Client: What are the two sequences?

Consultant: The target is a ubiquinone-binding protein from unclassified Gammaproteobacteria, possibly just one domain of it: MHEVHRSALIPYTPQQMFDMVRDVERYPEFLSWVIDATTFEESETHQYASLALSVAGVRREIRTRNELIPGELLRLHLDQGPFQRFGGEWRFTDLGMGSRVELSLAFEFDNPVLVAAFGRGFVSVANRMVDDFCQRADVLYGG

The starting design is an 80-residue minibinder: MDLNEKLKELVEELVKELAGDTNPREFSIVTMIKEFIEEQGENSAEAIEEIITFLRRYSKKGDEPLSDLIEMFEKLLRRQ

The predicted pose of the binder on its target:
């Protein structure tokens, strides 16, 4: 079982950060390990996301079913992918002068031996996700 | 004294010094930083880097120099 727990303090609103994270189809623009991304069956409270990943030269696909609370939460549930378990959440909290952005992920690969390079690479990019999204926020919202 | 204790002590001293100051914006920033570190646990070097990055972003966004605050947190990292 791998876990990622990461917090950041950022001078953008919770809604700004949430809007960026939910816009999954833009992920290939700033995440080098995401080749393609689509969303479907989307509403204000629900979203399916399908991602084509390329990590350590290994190509895999993941699909998640996401629960949304606008400006507060994006919770991920595994629908399909190379995981025995995968889940987590983004949480956004207003602190007045900025926001706390939190990412929690927990995952376990289907076959750790056969996907070792992909697995190590995925752990690496997952640990950088908050930093990568904060850098994207600077591009979108920085003056 | 370890880095976590030094960070908490610096922030507590800043809150006290700024509480009676004519600069309420810096007081609000440091109060928010205090709240942030209370929820971070034992990753003090990473927390300090996040604080410095936030202050630089905030300074740039608001066109407001926060050089003295940034320098104080940078000194903590240099002394570990």

Client: Where does the binder sit?

Consultant: Its second and third helices lie against a site made of the target's strand residues Ser7 to Ile10, Thr93, Asp94 and Arg100, loop residues including Pro11, Leu95 and Met97, and a helix bearing Asp131, Cys134 and Asp138. All the structures and binding effects here are computed, with none measured in a laboratory.

Client: Does Met1Ser/Met32Ile make the starting design a weaker binder?

Consultant: Yes, far weaker in the prediction. The binder's Met1 is in a loop with no lasting target contact, while its Met32, on helix 2, rests against the target's Leu9, Leu95 and Met97. The variant has no reliable placement. Losing methionine's flexible reach could matter, but the two edits cannot be separated here. The start remains the working design.

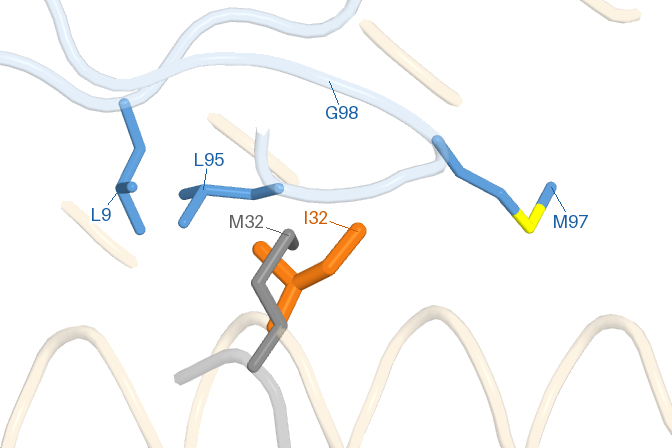
Met32Ile is shown with target Leu9, Leu95, Met97 and Gly98, with the old side chain gray, the new one orange and target residues blue. In every panel, a dashed line is a polar contact in that particular model; the discussion ignores those that don't recur across predictions.

Client: Verdict on Ser28Leu?

Consultant: Neutral, as modelled. Serine and leucine at this helix 2 position both touch the target's Met97. The larger hydrophobic side chain finds no additional partner, which may be why it earns nothing. Ser28 stays.

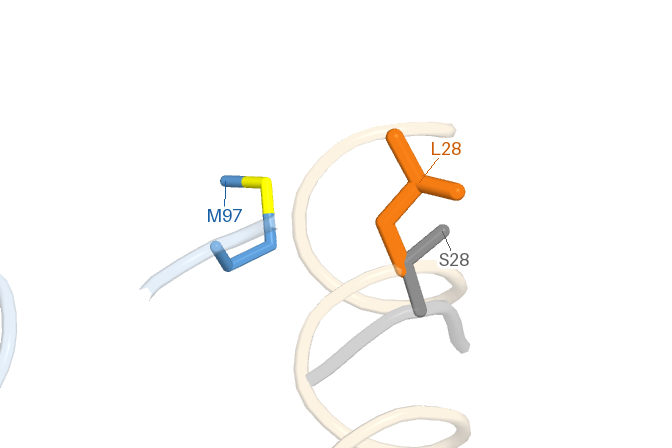
Ser28Leu is shown beside target Met97.

Client: Is Phe54Trp likely to strengthen binding?

Consultant: No, it probably weakens it greatly. The binder's Phe54, on helix 3, lies against the target's Leu9, Ile10 and Pro11. With tryptophan, no dependable complex emerges, suggesting that the larger double ring does not fit this surface. Phe54 stays.

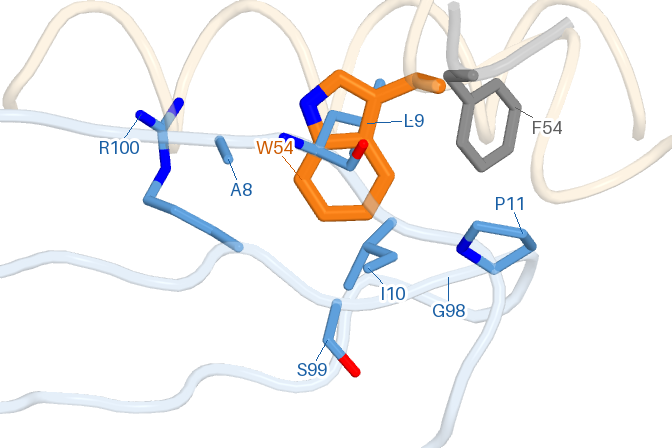
Phe54Trp is overlaid on the earlier design's pose, near target Leu9, Ile10 and Pro11.

Client: Will Glu50Arg let the binder engage the target more strongly?

Consultant: No, about as strongly, by prediction. On helix 3, Glu50 forms a salt bridge with the target's Arg6 but sits near its negative Asp131. Arginine reverses this, pairing with Asp131 while approaching Arg6, and hydrogen bonds to the backbone of target Ser7. Exchanging one attraction and repulsion for another plausibly evens out. The edit is dropped.

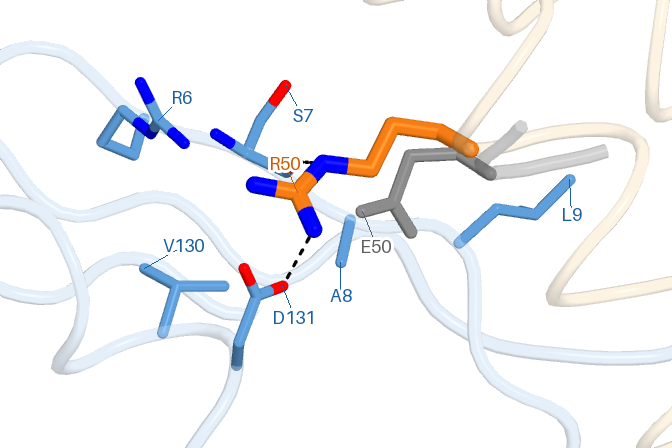
Glu50Arg is shown with target Arg6, Ser7, Ala8 and Asp131.

Client: Does Glu39Arg weaken the binder?

Consultant: No, it is predicted to bind far more strongly. Glu39, on helix 2, has a salt bridge to the target's Arg100. Arginine gives that up, leans on target Thr93 and hydrogen bonds to the backbone of Asp94, a job suited to its long reach and hydrogen bond donors.

The binder also shifts. Its Met32 gains contact with target Ile10 and its Phe36 with target Leu95, while its Glu50 leaves target Arg6 and Asp131 and hydrogen bonds to Ser7. The benefit may come from this whole rearrangement. This becomes the working design.

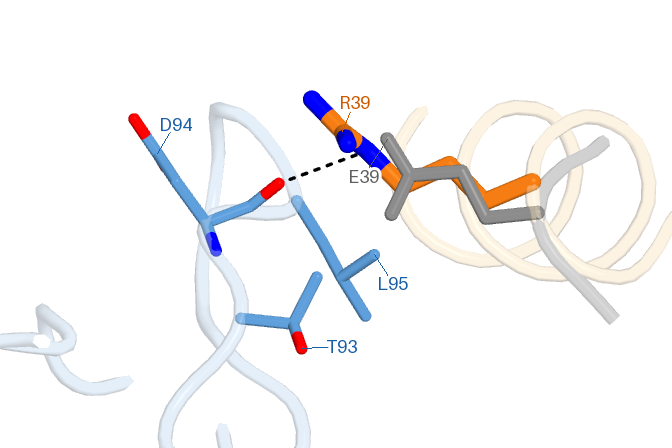
Glu39Arg is shown with target Thr93, Asp94 and Leu95, with the old binder overlaid on the new pose.

Client: Verdict on Met32Ile/Ile51Ala?

Consultant: Beneficial in the model. At binder position 32, isoleucine keeps the target's Leu95, Met97 and Gly98, and exchanges Leu9 and Ile10 for Pro11. Position 51, on helix 3, only grazes target Leu9 with either side chain. The binder's Thr31 also reaches target Met97, while its Phe36 loses target Leu95 and its Phe54 loses Pro11.

A compact, branched side chain may suit the shifted pose, but neither edit can take sole credit. Met32Ile fared very badly with a different partner edit and without Arg39, so context seems to matter. Both edits join Arg39 in the working design.

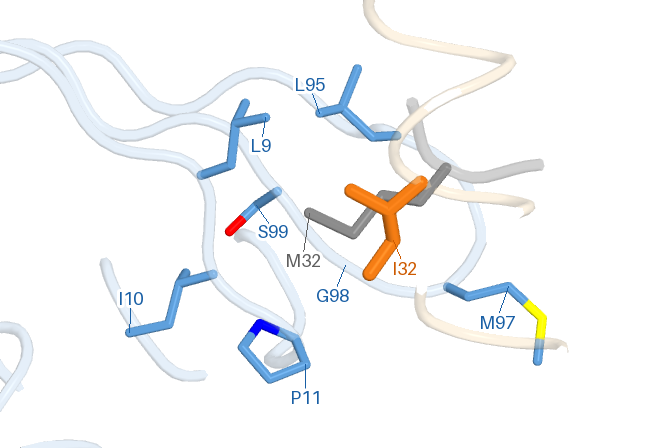
Met32Ile is shown among target Leu9, Ile10, Pro11, Leu95, Met97 and Gly98.

Client: Is Ala47Met likely to strengthen binding?

Consultant: No, it probably weakens it severely. The binder's Ala47, on helix 3, has no persistent target contact, yet methionine leaves the complex without a trustworthy pose. The contacts do not explain this, though extra bulk might disturb the binder's own packing. Ala47 stays.

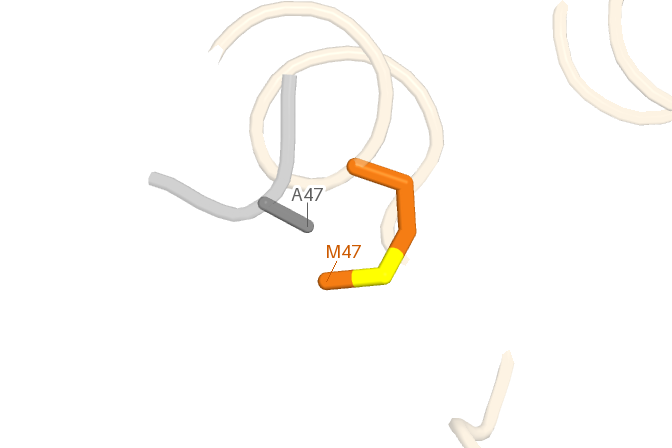
Ala47Met is overlaid on the earlier design's pose, with no target residue close enough to draw.

Client: Will Phe54Asn/Arg57Asn let it engage more strongly?

Consultant: No, far less strongly, the prediction says. On helix 3, Phe54 covers the target's Leu9 and Ile10, while Arg57 touches its Cys134 and forms salt bridges with Asp131 and Asp138. Short, neutral asparagines offer neither a hydrophobic face nor a positive charge, and the variant cannot be placed with confidence. Either loss could be responsible, and both edits are discarded.

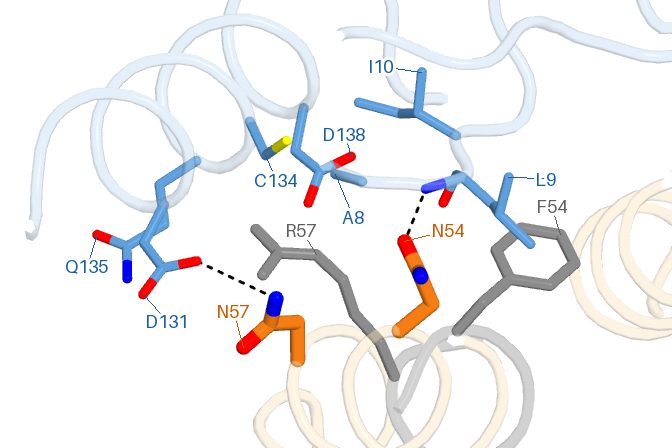
Phe54Asn/Arg57Asn is shown with target Leu9, Ile10, Asp131, Cys134 and Asp138.

Client: Does Ser28Ala/Glu35Ala make it a weaker binder?

Consultant: Yes, much weaker as computed. Both positions are on helix 2. Position 28 loses its contact with the target's Met97, and position 35 goes from resting on target Leu95 to merely brushing it. The binder's Arg39 also loses its hydrogen bond to the backbone of target Asp94, so trimming both may loosen this helix's seating. Neither edit is kept.

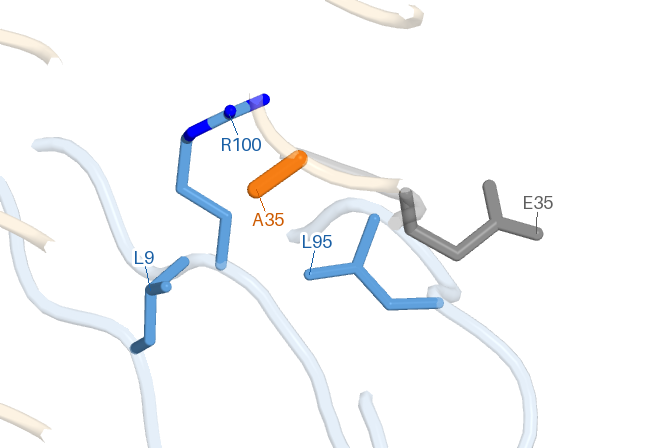
Glu35Ala is shown with target Leu9, Leu95 and Arg100, with the old binder overlaid on the new pose.

Client: Verdict on Asp2Ser?

Consultant: Neutral by prediction. This loop position near the binder's N-terminus has no steady hold on the target with either residue, so removing its charge presumably matters little. The working design is unchanged.

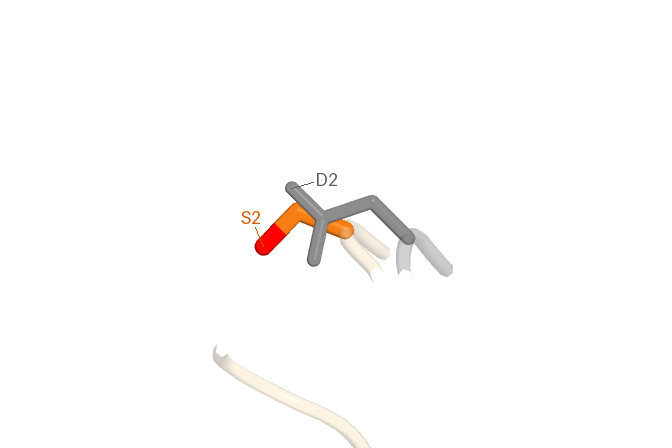
Asp2Ser is shown, with no target residue close enough to draw.

Client: Is Ser28Ala/Met72Ala likely to strengthen binding?

Consultant: No, it is probably neutral. Here the binder's Ala28 keeps the contact serine makes with target Met97, and position 72, on helix 4, stays out of the interface. The serine hydroxyl therefore seems dispensable in this setting. Neither edit is carried forward.

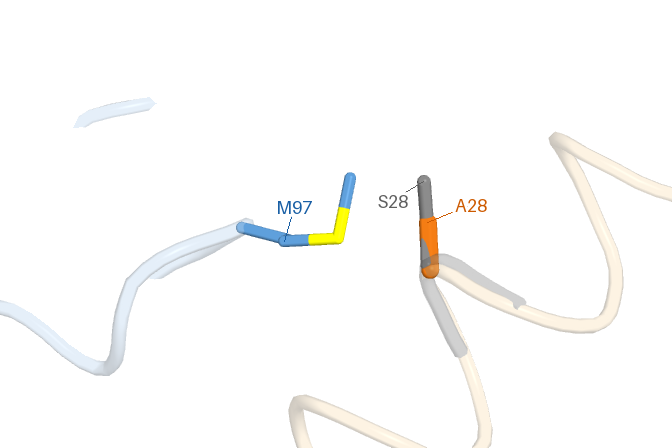
Ser28Ala is shown beside target Met97.

Client: Will Ser28Gly/Tyr58Phe let it engage more strongly?

Consultant: No, less strongly in the model. The binder's Tyr58, on helix 3, touches the target's Pro11 and Asp138 and hydrogen bonds to the latter. Phenylalanine, lacking the hydroxyl, keeps only Pro11. Glycine at binder position 28 scarcely reaches target Met97 and tends to destabilize helices. Either edit could cost binding, despite a new hydrogen bond from the binder's Arg57 to the backbone of target Cys134. Both are dropped.

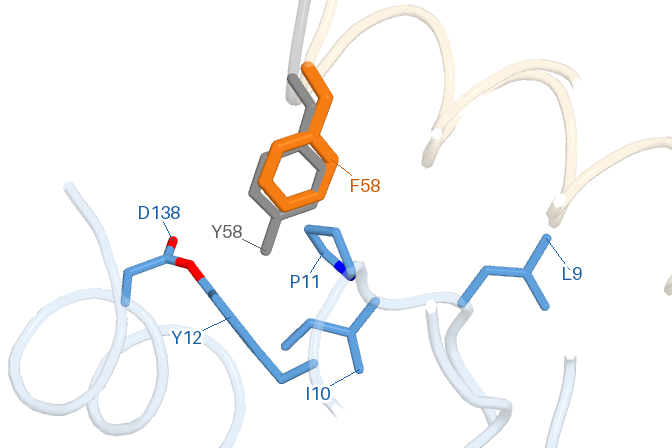
Tyr58Phe is shown with target Pro11, Tyr12 and Asp138.

Client: Does Ile32Leu/Phe36Leu weaken the binder?

Consultant: Yes, the expected loss is large. On helix 2, Ile32 nestles against the target's Pro11, Leu95, Met97 and Gly98, and Phe36 lies on its Leu9 and Arg100. The double leucine variant finds no convincing pose. Both positions remain hydrophobic, so shape probably matters, though it is unclear at which one. Ile32 and Phe36 stay.

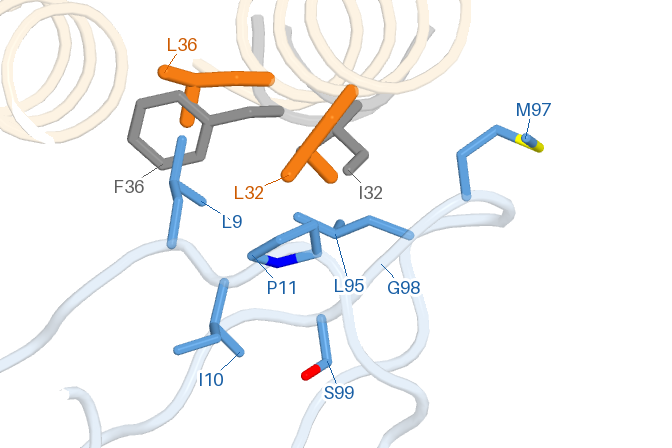
Ile32Leu/Phe36Leu is shown with target Leu9, Pro11, Leu95, Met97 and Gly98.

Client: Verdict on Glu35Ala alone?

Consultant: Neutral, as predicted. Alanine still touches the target's Leu95, so the binder's carboxylate appears unnecessary here. Since Ser28Ala is also tolerated alongside Met72Ala, the large loss with Ser28Ala/Glu35Ala seems to arise from the combination. Glu35 stays.

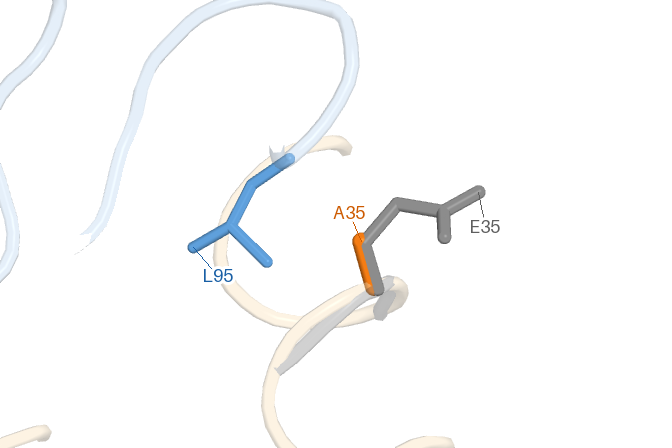
Glu35Ala is shown beside target Leu95.

Client: Is Tyr58Leu likely to strengthen binding?

Consultant: No, it probably weakens it sharply. Leucine touches the target's Pro11 and Met97 but cannot hydrogen bond to its Asp138. The pose shifts: the binder's Arg25 and Ile29 replace Ser28 and Thr31 against target Met97, and its Ile32 moves from target Pro11 to Leu9. Tyrosine may help fix the binder's orientation, and it is retained.

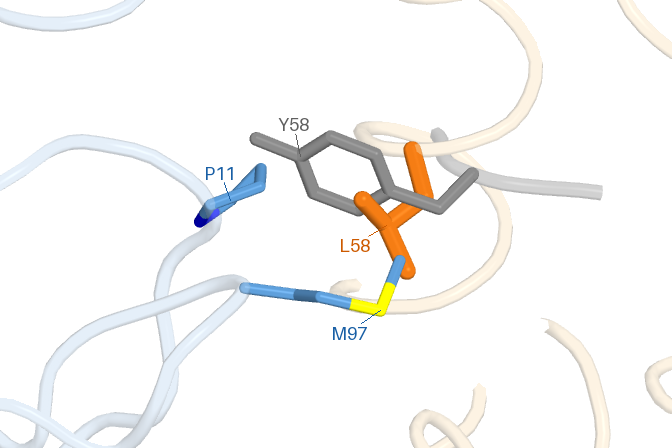
Tyr58Leu is shown with target Pro11 and Met97, with the old binder overlaid on the new pose.

Client: Will Glu46Asp let it engage more strongly?

Consultant: No, about as strongly in the calculation. This helix 3 position keeps its charge and has no regular target contact either way. The binder's Arg39 trades target Thr93 for Leu95, and its Arg57 picks up target Gln135, to no evident net effect. Glu46 stays.

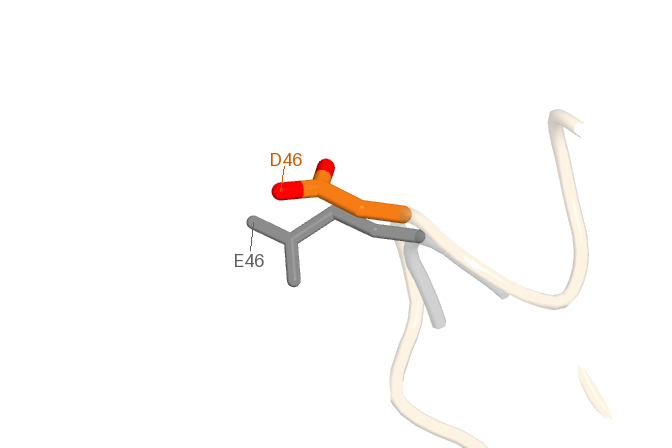
Glu46Asp is shown, with no target residue close enough to draw.

Client: Does Ala19Arg/Phe27Tyr make it a weaker binder?

Consultant: No, predicted binding is essentially unchanged. Position 19, on helix 1, stays clear of the target. On helix 2, Phe27 touches the target's Met97 and tyrosine does not, which suggests that this contact is peripheral. Neither edit is adopted.

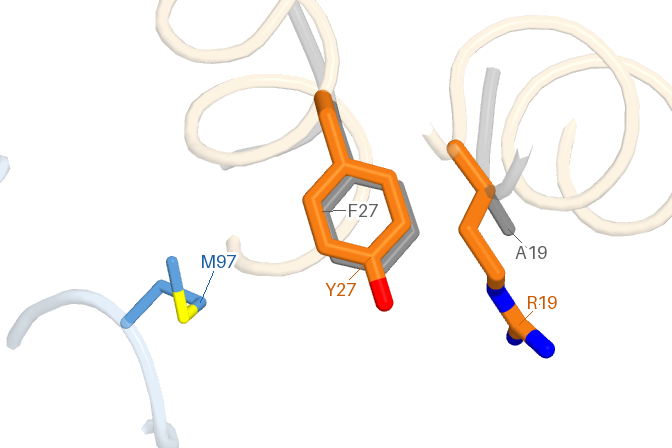
Ala19Arg/Phe27Tyr is shown with target Met97.

Client: Verdict on Tyr58Thr?

Consultant: Detrimental in the prediction. Threonine has a hydroxyl but seems too short to use it here, and the binder's contacts from this position to target Pro11 and Asp138 disappear. Every replacement tried for Tyr58 loses the Asp138 hydrogen bond, although the contacts do not settle why leucine fares worse than threonine. Tyr58 stays.

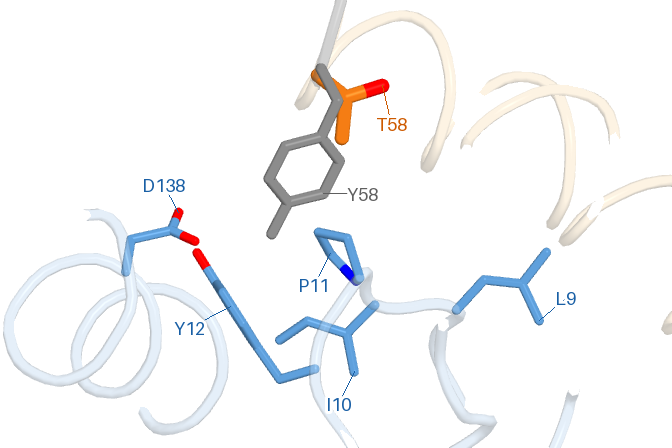
Tyr58Thr is shown with target Pro11, Tyr12 and Asp138.

Client: Which design is best overall?

Consultant: The one carrying Met32Ile/Glu39Arg/Ile51Ala, which has a confidently modelled interface and is predicted to bind far better than the start: MDLNEKLKELVEELVKELAGDTNPREFSIVTIIKEFIERQGENSAEAIEEAITFLRRYSKKGDEPLSDLIEMFEKLLRRQ

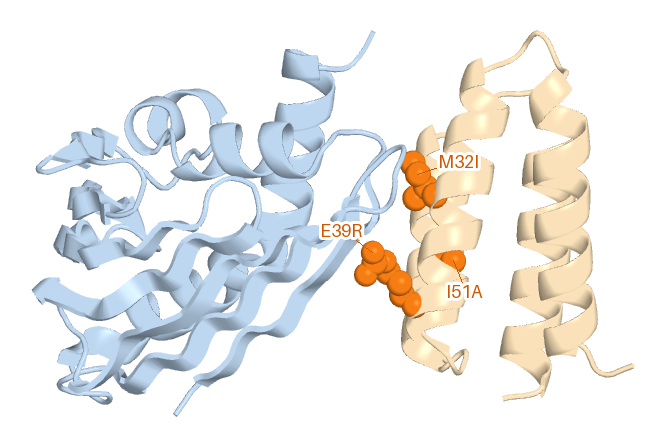
The final complex is shown with the target pale blue, the binder pale orange and the side chains that differ from the start as orange spheres.

Client: What does this target want from a binder?

Consultant: The predictions favor a closely fitted hydrophobic center with polar anchors around it. In the center, the binder's Ile32, accompanied by Ala51, meets the target's Pro11 and Leu95 to Gly98 region. Its Phe36 lies on target Leu9 and Arg100, and its Phe54 on target Leu9 and Ile10.

Around these, they favor arginine at binder position 39, reaching the backbone of target Asp94, and tyrosine at 58, spanning target Pro11 and Asp138. The binder's Arg57 pairs with target Asp131 and Asp138, though its contribution is never isolated. Its Glu50 bonds to target Ser7 and Arg100, but charge reversal there is neutral in the starting design.

The predictions argue against tryptophan at binder position 54, methionine at 47 and leucine or threonine at 58. They also disfavor paired leucines at 32 and 36, paired asparagines at 54 and 57, and paired alanines at 28 and 35, even though each of those two edge positions tolerates alanine when the other is left alone.